# Reviewing nanobody mutations against Porphyromonas RsfS

The target is the ribosomal silencing factor RsfS from Porphyromonas, a member of a protein family that keeps the two ribosomal subunits from joining. The site centers on its N-terminal helix and the strands beside it.

Target sequence: MTTSTTTHERTEALVHSIVEGLRAKKGHAITILDLHRLHDRPTDYMIIAESNSPTGISTLEESVREVVEEQAGERPIRVHKGSGEWIAMDYVDAMVHLFTPELRTFYHLEQMWEDADMTRLEDEA

Starting nanobody (VHH): QVQLQESGGGLVQAGGSLRLSCAASGRSFSIYNMGWFRQAPGKEREFVATVSWLSGRTVYADFVKGRFTLSRDNAKNMVYLQMNSLKPEDTAVYYCGARPPRYSRRSVEDVDYWGQGTQVTVSS

The two are predicted to dock like this:
């Protein structure tokens, strides 16, 4: 059940719920890129996280979808699943990228957006 | 054992200043909206100031009128409230609160974690 709030508050709840979903299933190396200072940004925030296997990636996607719907009342407008080692979820104001570590290094997403304001969250125990 | 612990309260004359600190332990609150609230004797706890976990934007209660400044240091897991130009009406117990961003940052009812409070007394 989503409260009636400003756009900024809705986005904050959305991104928070994404992180909660990732942490609930042991997503790690969670990184938030704030893209607001970029002129041609595709979204406002990118959230990048890892799991060590395709099964782990699928579990993270399911957890994010469930937690975000429950806590923020949001559903992704699009989910792109590749070989199972990369999933992208588009929530309009935020995009989630889930990788195995090898593919994360290969695609260089953090480097492509190195001018974004980056926050790396500590992994939970 | 998640804890928020306030410090920096005390007795001060009207027009004076105090700086309150809130130390968090037991977990990181980097994804929580952090805020300050206060409760005067016989009154309900009321919102003072909050800072967004994501954007860093601050919101202050109308009565603050530029006298207080909230700041946050995620690396140290600390939140601060600089209070200037204090008035006797500011006398209260001040609480640090942490809430996930599900509702207005001003609501007392949605705070998940409270500190124990620190007394601020402003004499005339």

All structures and binding effects described here are computed, and experiments might tell a different story. Residues are numbered sequentially along each chain, without an antibody numbering scheme.

In the starting complex, the nanobody's S52 and S55 hydrogen-bond to target E12, while W53 and L54, also in CDR2, cover target V15, I32 and Y45. I31 in CDR1 and P101 in CDR3 both meet target H16. Each variant is built on the template, meaning the best design so far, and compared with it.

## I31D and R102T

The nanobody's I31 rests against target H16 and V19 and hydrogen-bonds to H16 through backbone, while R102 in CDR3 has no lasting contact. The variant is predicted to bind worse, so the starting design remains the template.

D31 forms a salt bridge with target R23 but sits near the negative E20. The pose shifts, and W53 loses its hydrogen bond to the target E12 backbone. Repulsion and lost nonpolar contact may outweigh the salt bridge, although T102, which grazes target A13, could also contribute.

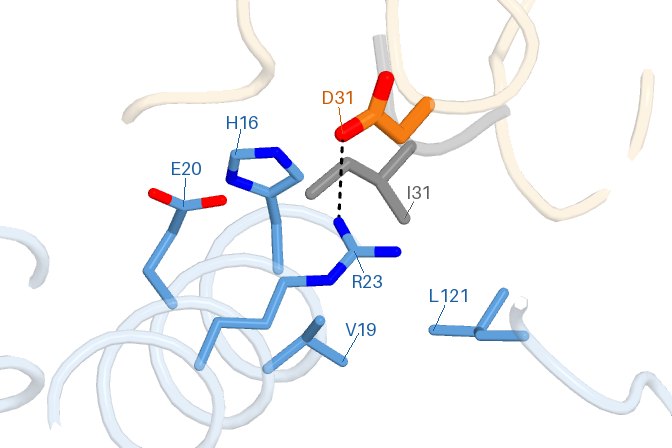
I31D near target H16, V19, E20 and R23, with the old side chain in gray, the new one in orange and target residues in blue. In every panel, a dashed line is a polar contact in that particular model; a bond that most other predictions lack is treated as absent in the text.

## I31L and S107E

Leucine replaces the isoleucine lying on target H16 and V19, and glutamate replaces S107, a CDR3 residue with no steady partner. This pair is predicted to improve binding, and both mutations enter the template.

The nanobody repositions, bringing L31 against target L121 and taking P101 off target E12. E107 makes no stable contact. The leucine pairing is a plausible hydrophobic gain, but the two mutations are not tested separately.

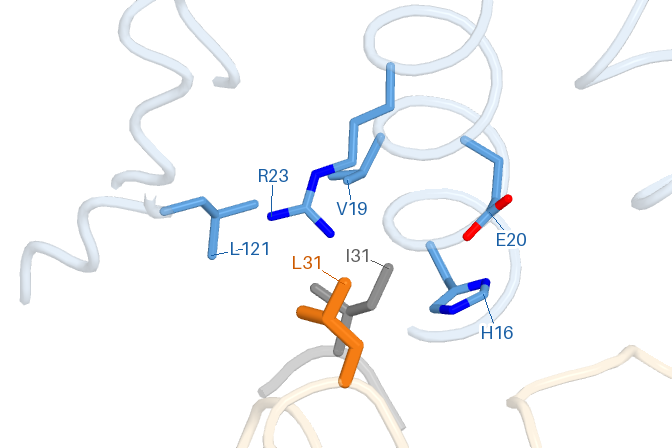
I31L among target H16, V19, R23 and L121.

## L31F and P101L

In the template, L31 contacts target L121 and P101 lies against target H16. With both enlarged, the nanobody is predicted to bind far worse, and neither mutation is kept.

The complex cannot be modelled reliably, so new contacts are unknown. Extra bulk may crowd the helix, or losing proline may loosen CDR3.

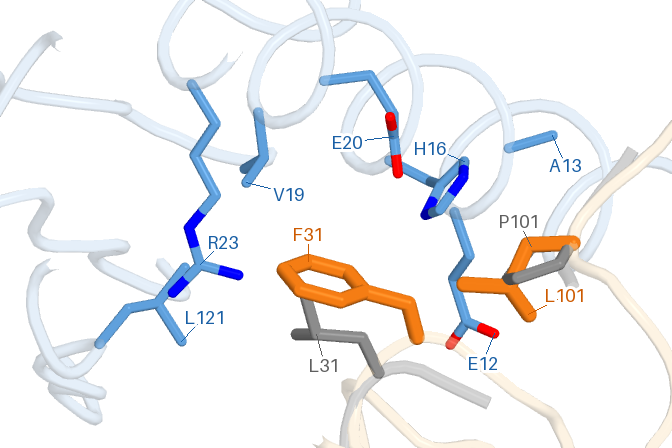
L31F and P101L with target A13, H16, V19 and L121.

## R57L, R99A and R105M

Three nanobody arginines are replaced: R57 in CDR2 leans on target H8, while R99 and R105 in CDR3 have no persistent contacts. The variant is predicted to bind better and becomes the template.

L57 keeps the H8 contact, and A99 and M105 remain unengaged. In a shifted pose, S55 gains a hydrogen bond to target H8, and both L54 and S55 gain backbone hydrogen bonds to target E12, though Y103 leaves target R10. A smaller, neutral residue at 57 may let CDR2 settle closer, but the other mutations or the reduced positive charge could matter as much.

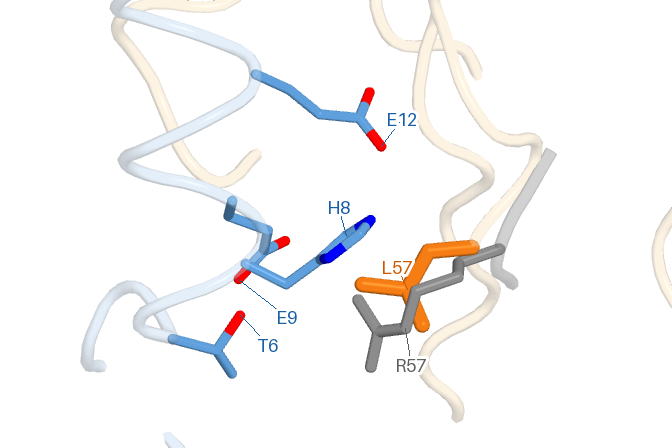
R57L beside target T6, H8, E9 and E12.

## L54Y and R102H

The nanobody's L54 nestles among target E12, V15, I32 and Y45, whereas R102 only brushes target A13 and Q71. These mutations are predicted to impair binding severely and are dropped.

No dependable pose emerges. A tyrosine ring may be too large for the space leucine fills, though H102 cannot be ruled out.

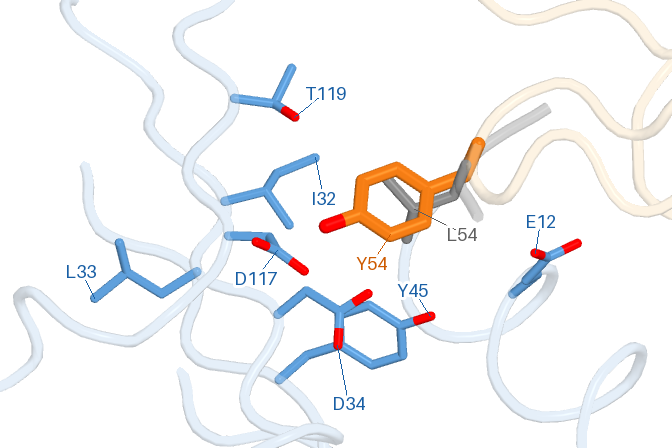
L54Y with target E12, I32, D34 and Y45.

## S55N and P101W

S55 hydrogen-bonds to target H8 and E12, and P101 sits on target H16. Changing both is predicted to impair binding greatly, leaving the template as it is.

The nanobody's placement becomes uncertain. Both original residues are small and close to the helix, so larger ones may not fit.

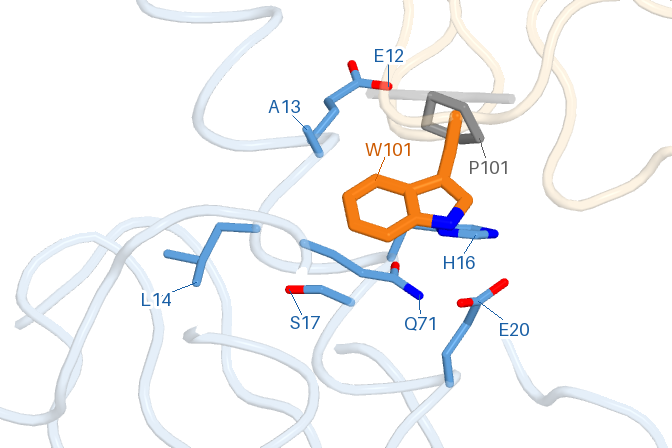
P101W laid onto the template's pose, near target A13, H16, S17 and E20.

## W53S, S55I and R102V

W53 covers target V15, H16 and I32 and hydrogen-bonds to the E12 backbone. S55 bonds to target H8 and E12, and R102 skims target A13 and Q71. The triple variant is predicted to bind much worse and is set aside.

Its contacts cannot be assigned with confidence. Removing both the broad indole ring and the serine hydroxyl probably strips CDR2 of packing and hydrogen bonds at once.

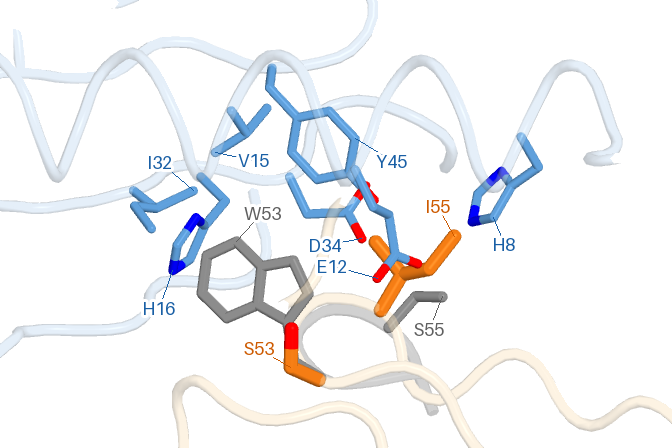
W53S and S55I superimposed on the template's pose, with target H8, E12, V15, H16 and I32.

## L54M and S55K

L54 fills the patch around target V15, I32 and Y45, next to the bonds S55 makes with target H8 and E12. Here the nanobody is predicted to bind worse, and the template stands.

M54 preserves leucine's contacts, and both backbone bonds to target E12 survive. K55 reaches target D34 for a salt bridge but lacks serine's side-chain hydrogen bonds. That looks like an unfavorable trade, although methionine's flexibility may carry its own cost.

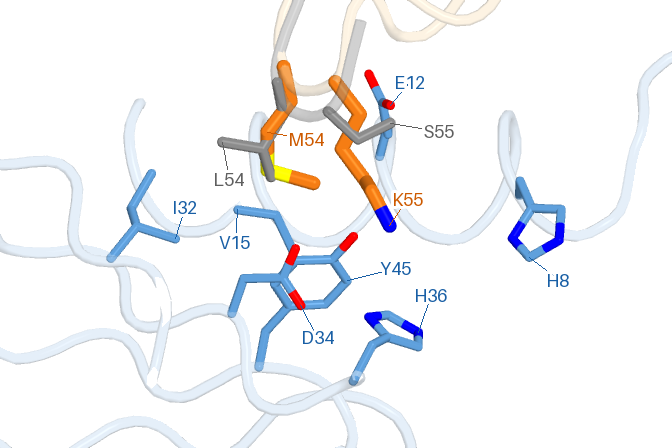
L54M and S55K facing target H8, E12, I32, D34 and Y45.

## P101S

This mutation changes only the CDR3 proline resting on target H16. It is predicted to impair binding sharply, so proline stays.

The model finds no convincing arrangement. Since serine is small, crowding alone cannot account for the results at this position. Proline's nonpolar ring or its restraint on the backbone is more likely what matters.

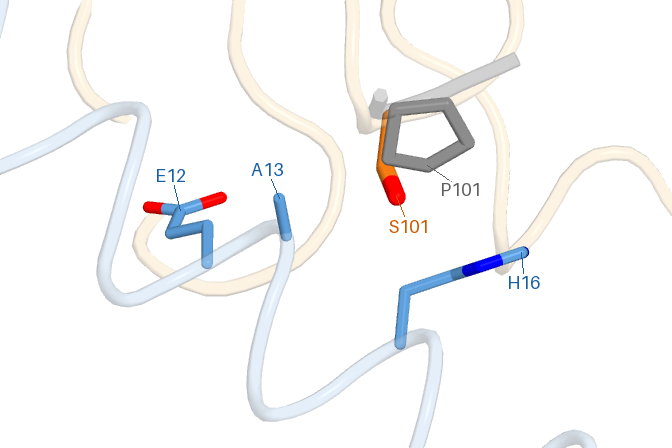
P101S next to target E12, A13 and H16.

## S104K

S104 in CDR3 touches T5 in the target's N-terminal tail. With lysine there, the nanobody is predicted to bind far worse, and serine is retained.

K104 finds no steady partner, and nanobody R106 stops packing against target T3. A long, charged side chain may disturb how the tail lies along CDR3.

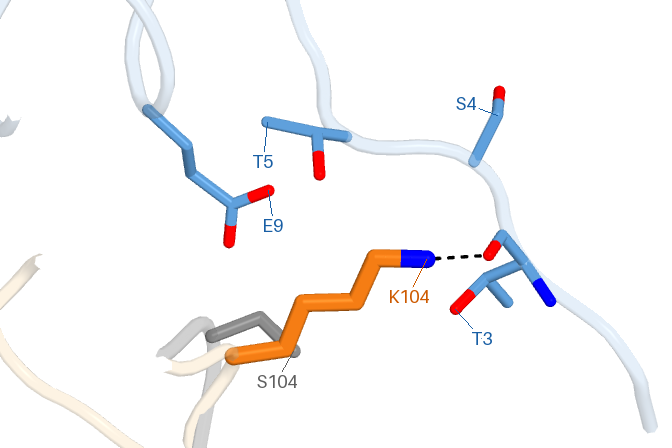
S104K alongside target T3, S4, T5 and E9.

## P101E

Glutamate takes the place of the proline against target H16. The variant is predicted to bind much worse and is not carried forward.

There is no trustworthy pose to inspect. Nearby target E20 could repel glutamate, but the similar outcome with serine points to the loss of proline itself.

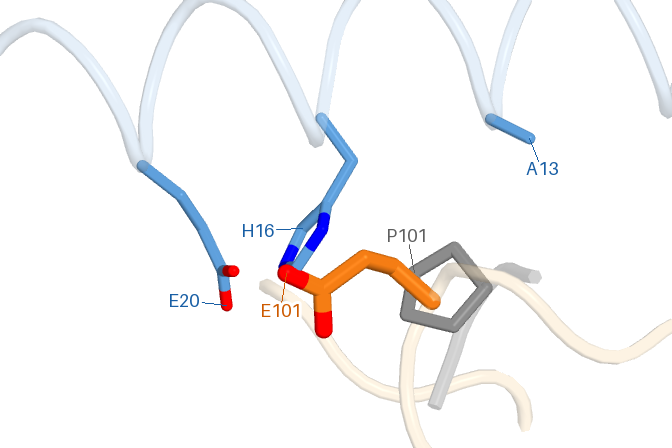
P101E overlaid on the template's pose, beside target A13, H16 and E20.

## E107H

The nanobody's E107 makes only glancing contact with target T3. Histidine is predicted to impair binding heavily, so the template keeps glutamate.

H107 touches T3 just as lightly, and the contacts do not explain the result. It does caution against crediting L31 alone for the earlier gain from I31L and S107E.

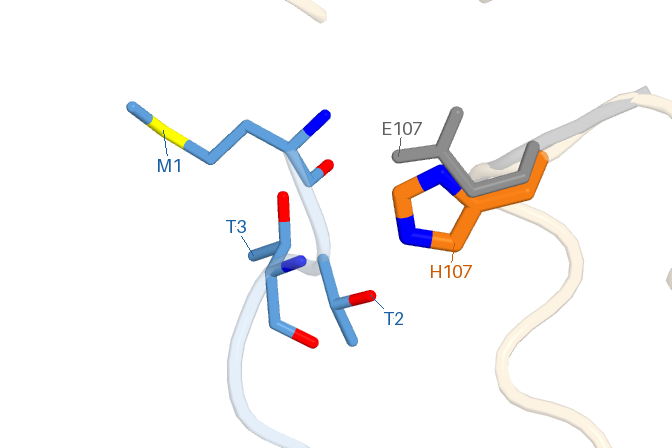
E107H near target M1, T2 and T3.

## L54H and L57Y

Two CDR2 leucines change: L54, against target E12, V15, I32 and Y45, and L57, against target H8. The resulting nanobody is predicted to bind far worse, and both leucines stay.

Its position on the target is unresolved. Together with the L54Y variant, this suggests that polar rings suit position 54 poorly, although neither variant isolates that mutation.

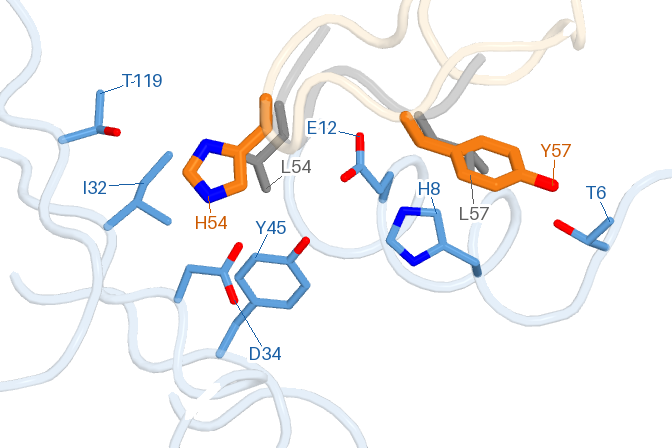
L54H and L57Y with target H8, E12, I32 and Y45.

## S55L

Leucine replaces the serine that hydrogen-bonds to target H8 and E12. This single mutation is predicted to impair binding severely and is discarded.

No reliable complex is obtained. Leucine adds bulk and cannot reproduce the hydroxyl's bonds, which supports a need for a small polar residue here.

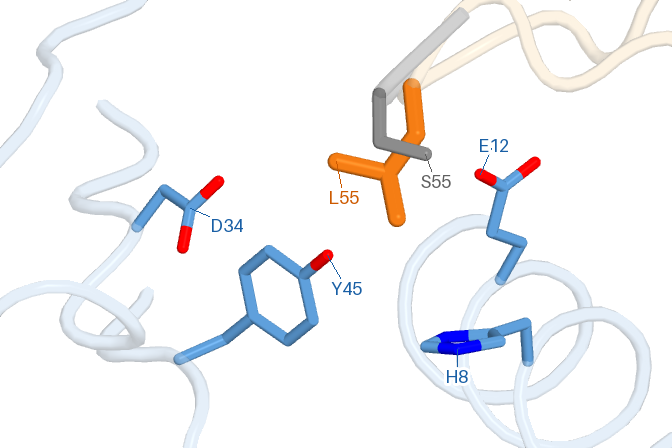
S55L among target H8, E12, D34 and Y45.

## L31F, S55D and R102Q

In the current template, L31 lightly touches target H16, R23 and L121, S55 bonds to target H8 and E12, and R102 grazes target A13 and Q71. The combination is predicted to bind much worse, and the template is unchanged.

The pose is too uncertain to interpret. D55 would put a negative charge beside target E12, and F31 appears in an earlier unfavorable variant, but individual effects cannot be separated.

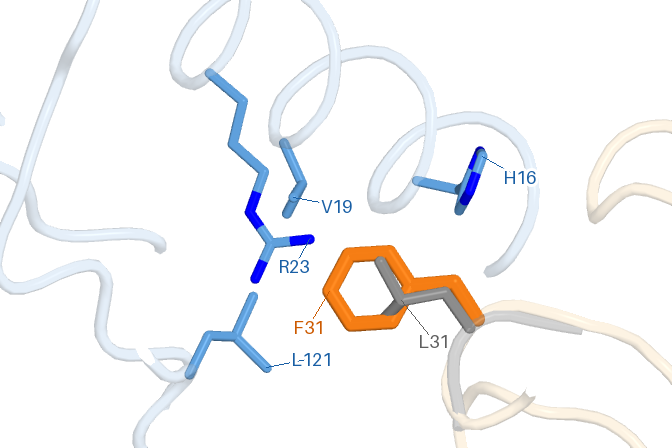
L31F placed on the template's pose, with target H16, V19, R23 and L121.

## P100N

P100 in CDR3 has no consistent contact with the target. Asparagine is predicted to improve binding and joins the template.

N100 hydrogen-bonds to target E20. Elsewhere, L31 gains a backbone hydrogen bond to target H16 and packs against L121, while R102 settles on target Q71. The amide offers a donor that proline lacks, and a freer backbone may help nearby residues seat themselves.

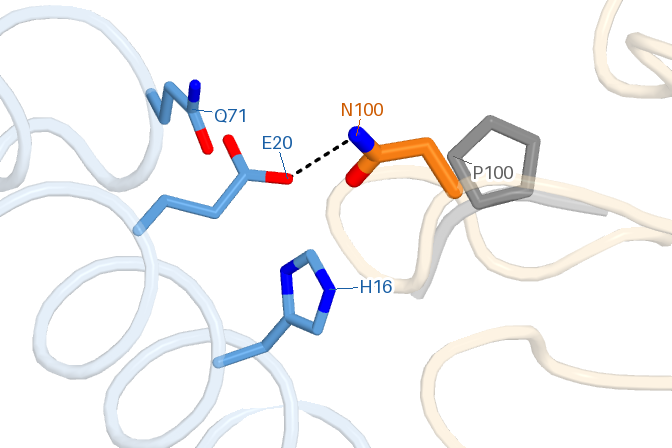
P100N with target H16, E20 and Q71.

## S28R, W53Y and R106K

S28 in CDR1 hydrogen-bonds to target R23, and W53 spans target V15, H16 and I32. R106 in CDR3 bonds to the backbone of target T3 and S4 and forms a salt bridge with E9. This variant is predicted to bind far worse and is not adopted.

The model cannot place it with confidence. Tyrosine covers less surface than tryptophan, lysine offers fewer hydrogen bonds than arginine, and R28 could repel target R23. Any of these may contribute.

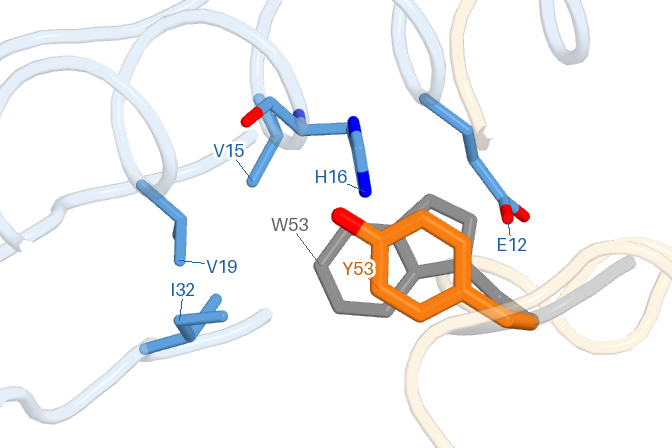
W53Y mapped onto the template's pose, near target E12, V15, H16 and I32.

## The final design: I31L, R57L, R99A, P100N, R105M and S107E

The best design overall is the template reached with P100N. It is predicted to bind far better than the starting nanobody, and its interface is modelled with confidence.

Final sequence: QVQLQESGGGLVQAGGSLRLSCAASGRSFSLYNMGWFRQAPGKEREFVATVSWLSGLTVYADFVKGRFTLSRDNAKNMVYLQMNSLKPEDTAVYYCGAANPRYSMREVEDVDYWGQGTQVTVSS

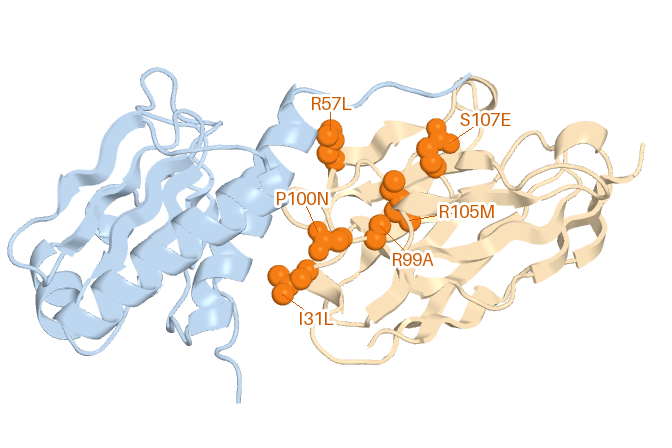
The whole final complex, with the target in pale blue, the nanobody in pale orange and side chains that differ from the start as orange spheres.

## What RsfS wants from a binder

The predictions favor a CDR2 that surrounds target E12 with hydrogen bonds and covers the adjacent V15, I32 and Y45 with nonpolar side chains. In this nanobody, that means serines at 52 and 55, tryptophan at 53 and an aliphatic residue such as leucine at 54, with L57 against target H8. Support for S55 includes a single mutation, while the other preferences rest on contacts or combined mutations.

Farther along the helix, the models favor proline at 101 against target H16, asparagine at 100 to reach target E20 and, less certainly, leucine at 31 near target L121. A small S104 and the hydrogen-bonding R106 hold the target's N-terminal tail. Glutamate is preferred to histidine at 107 for reasons the contacts leave open.

The mutations to avoid, on these predictions, are replacements of P101, larger residues at 55, lysine at 104 and probably rings at 31 or 54. A new salt bridge is not enough: the variants that gain one to target R23 or D34 give up existing packing or hydrogen bonds, and both are predicted to bind worse.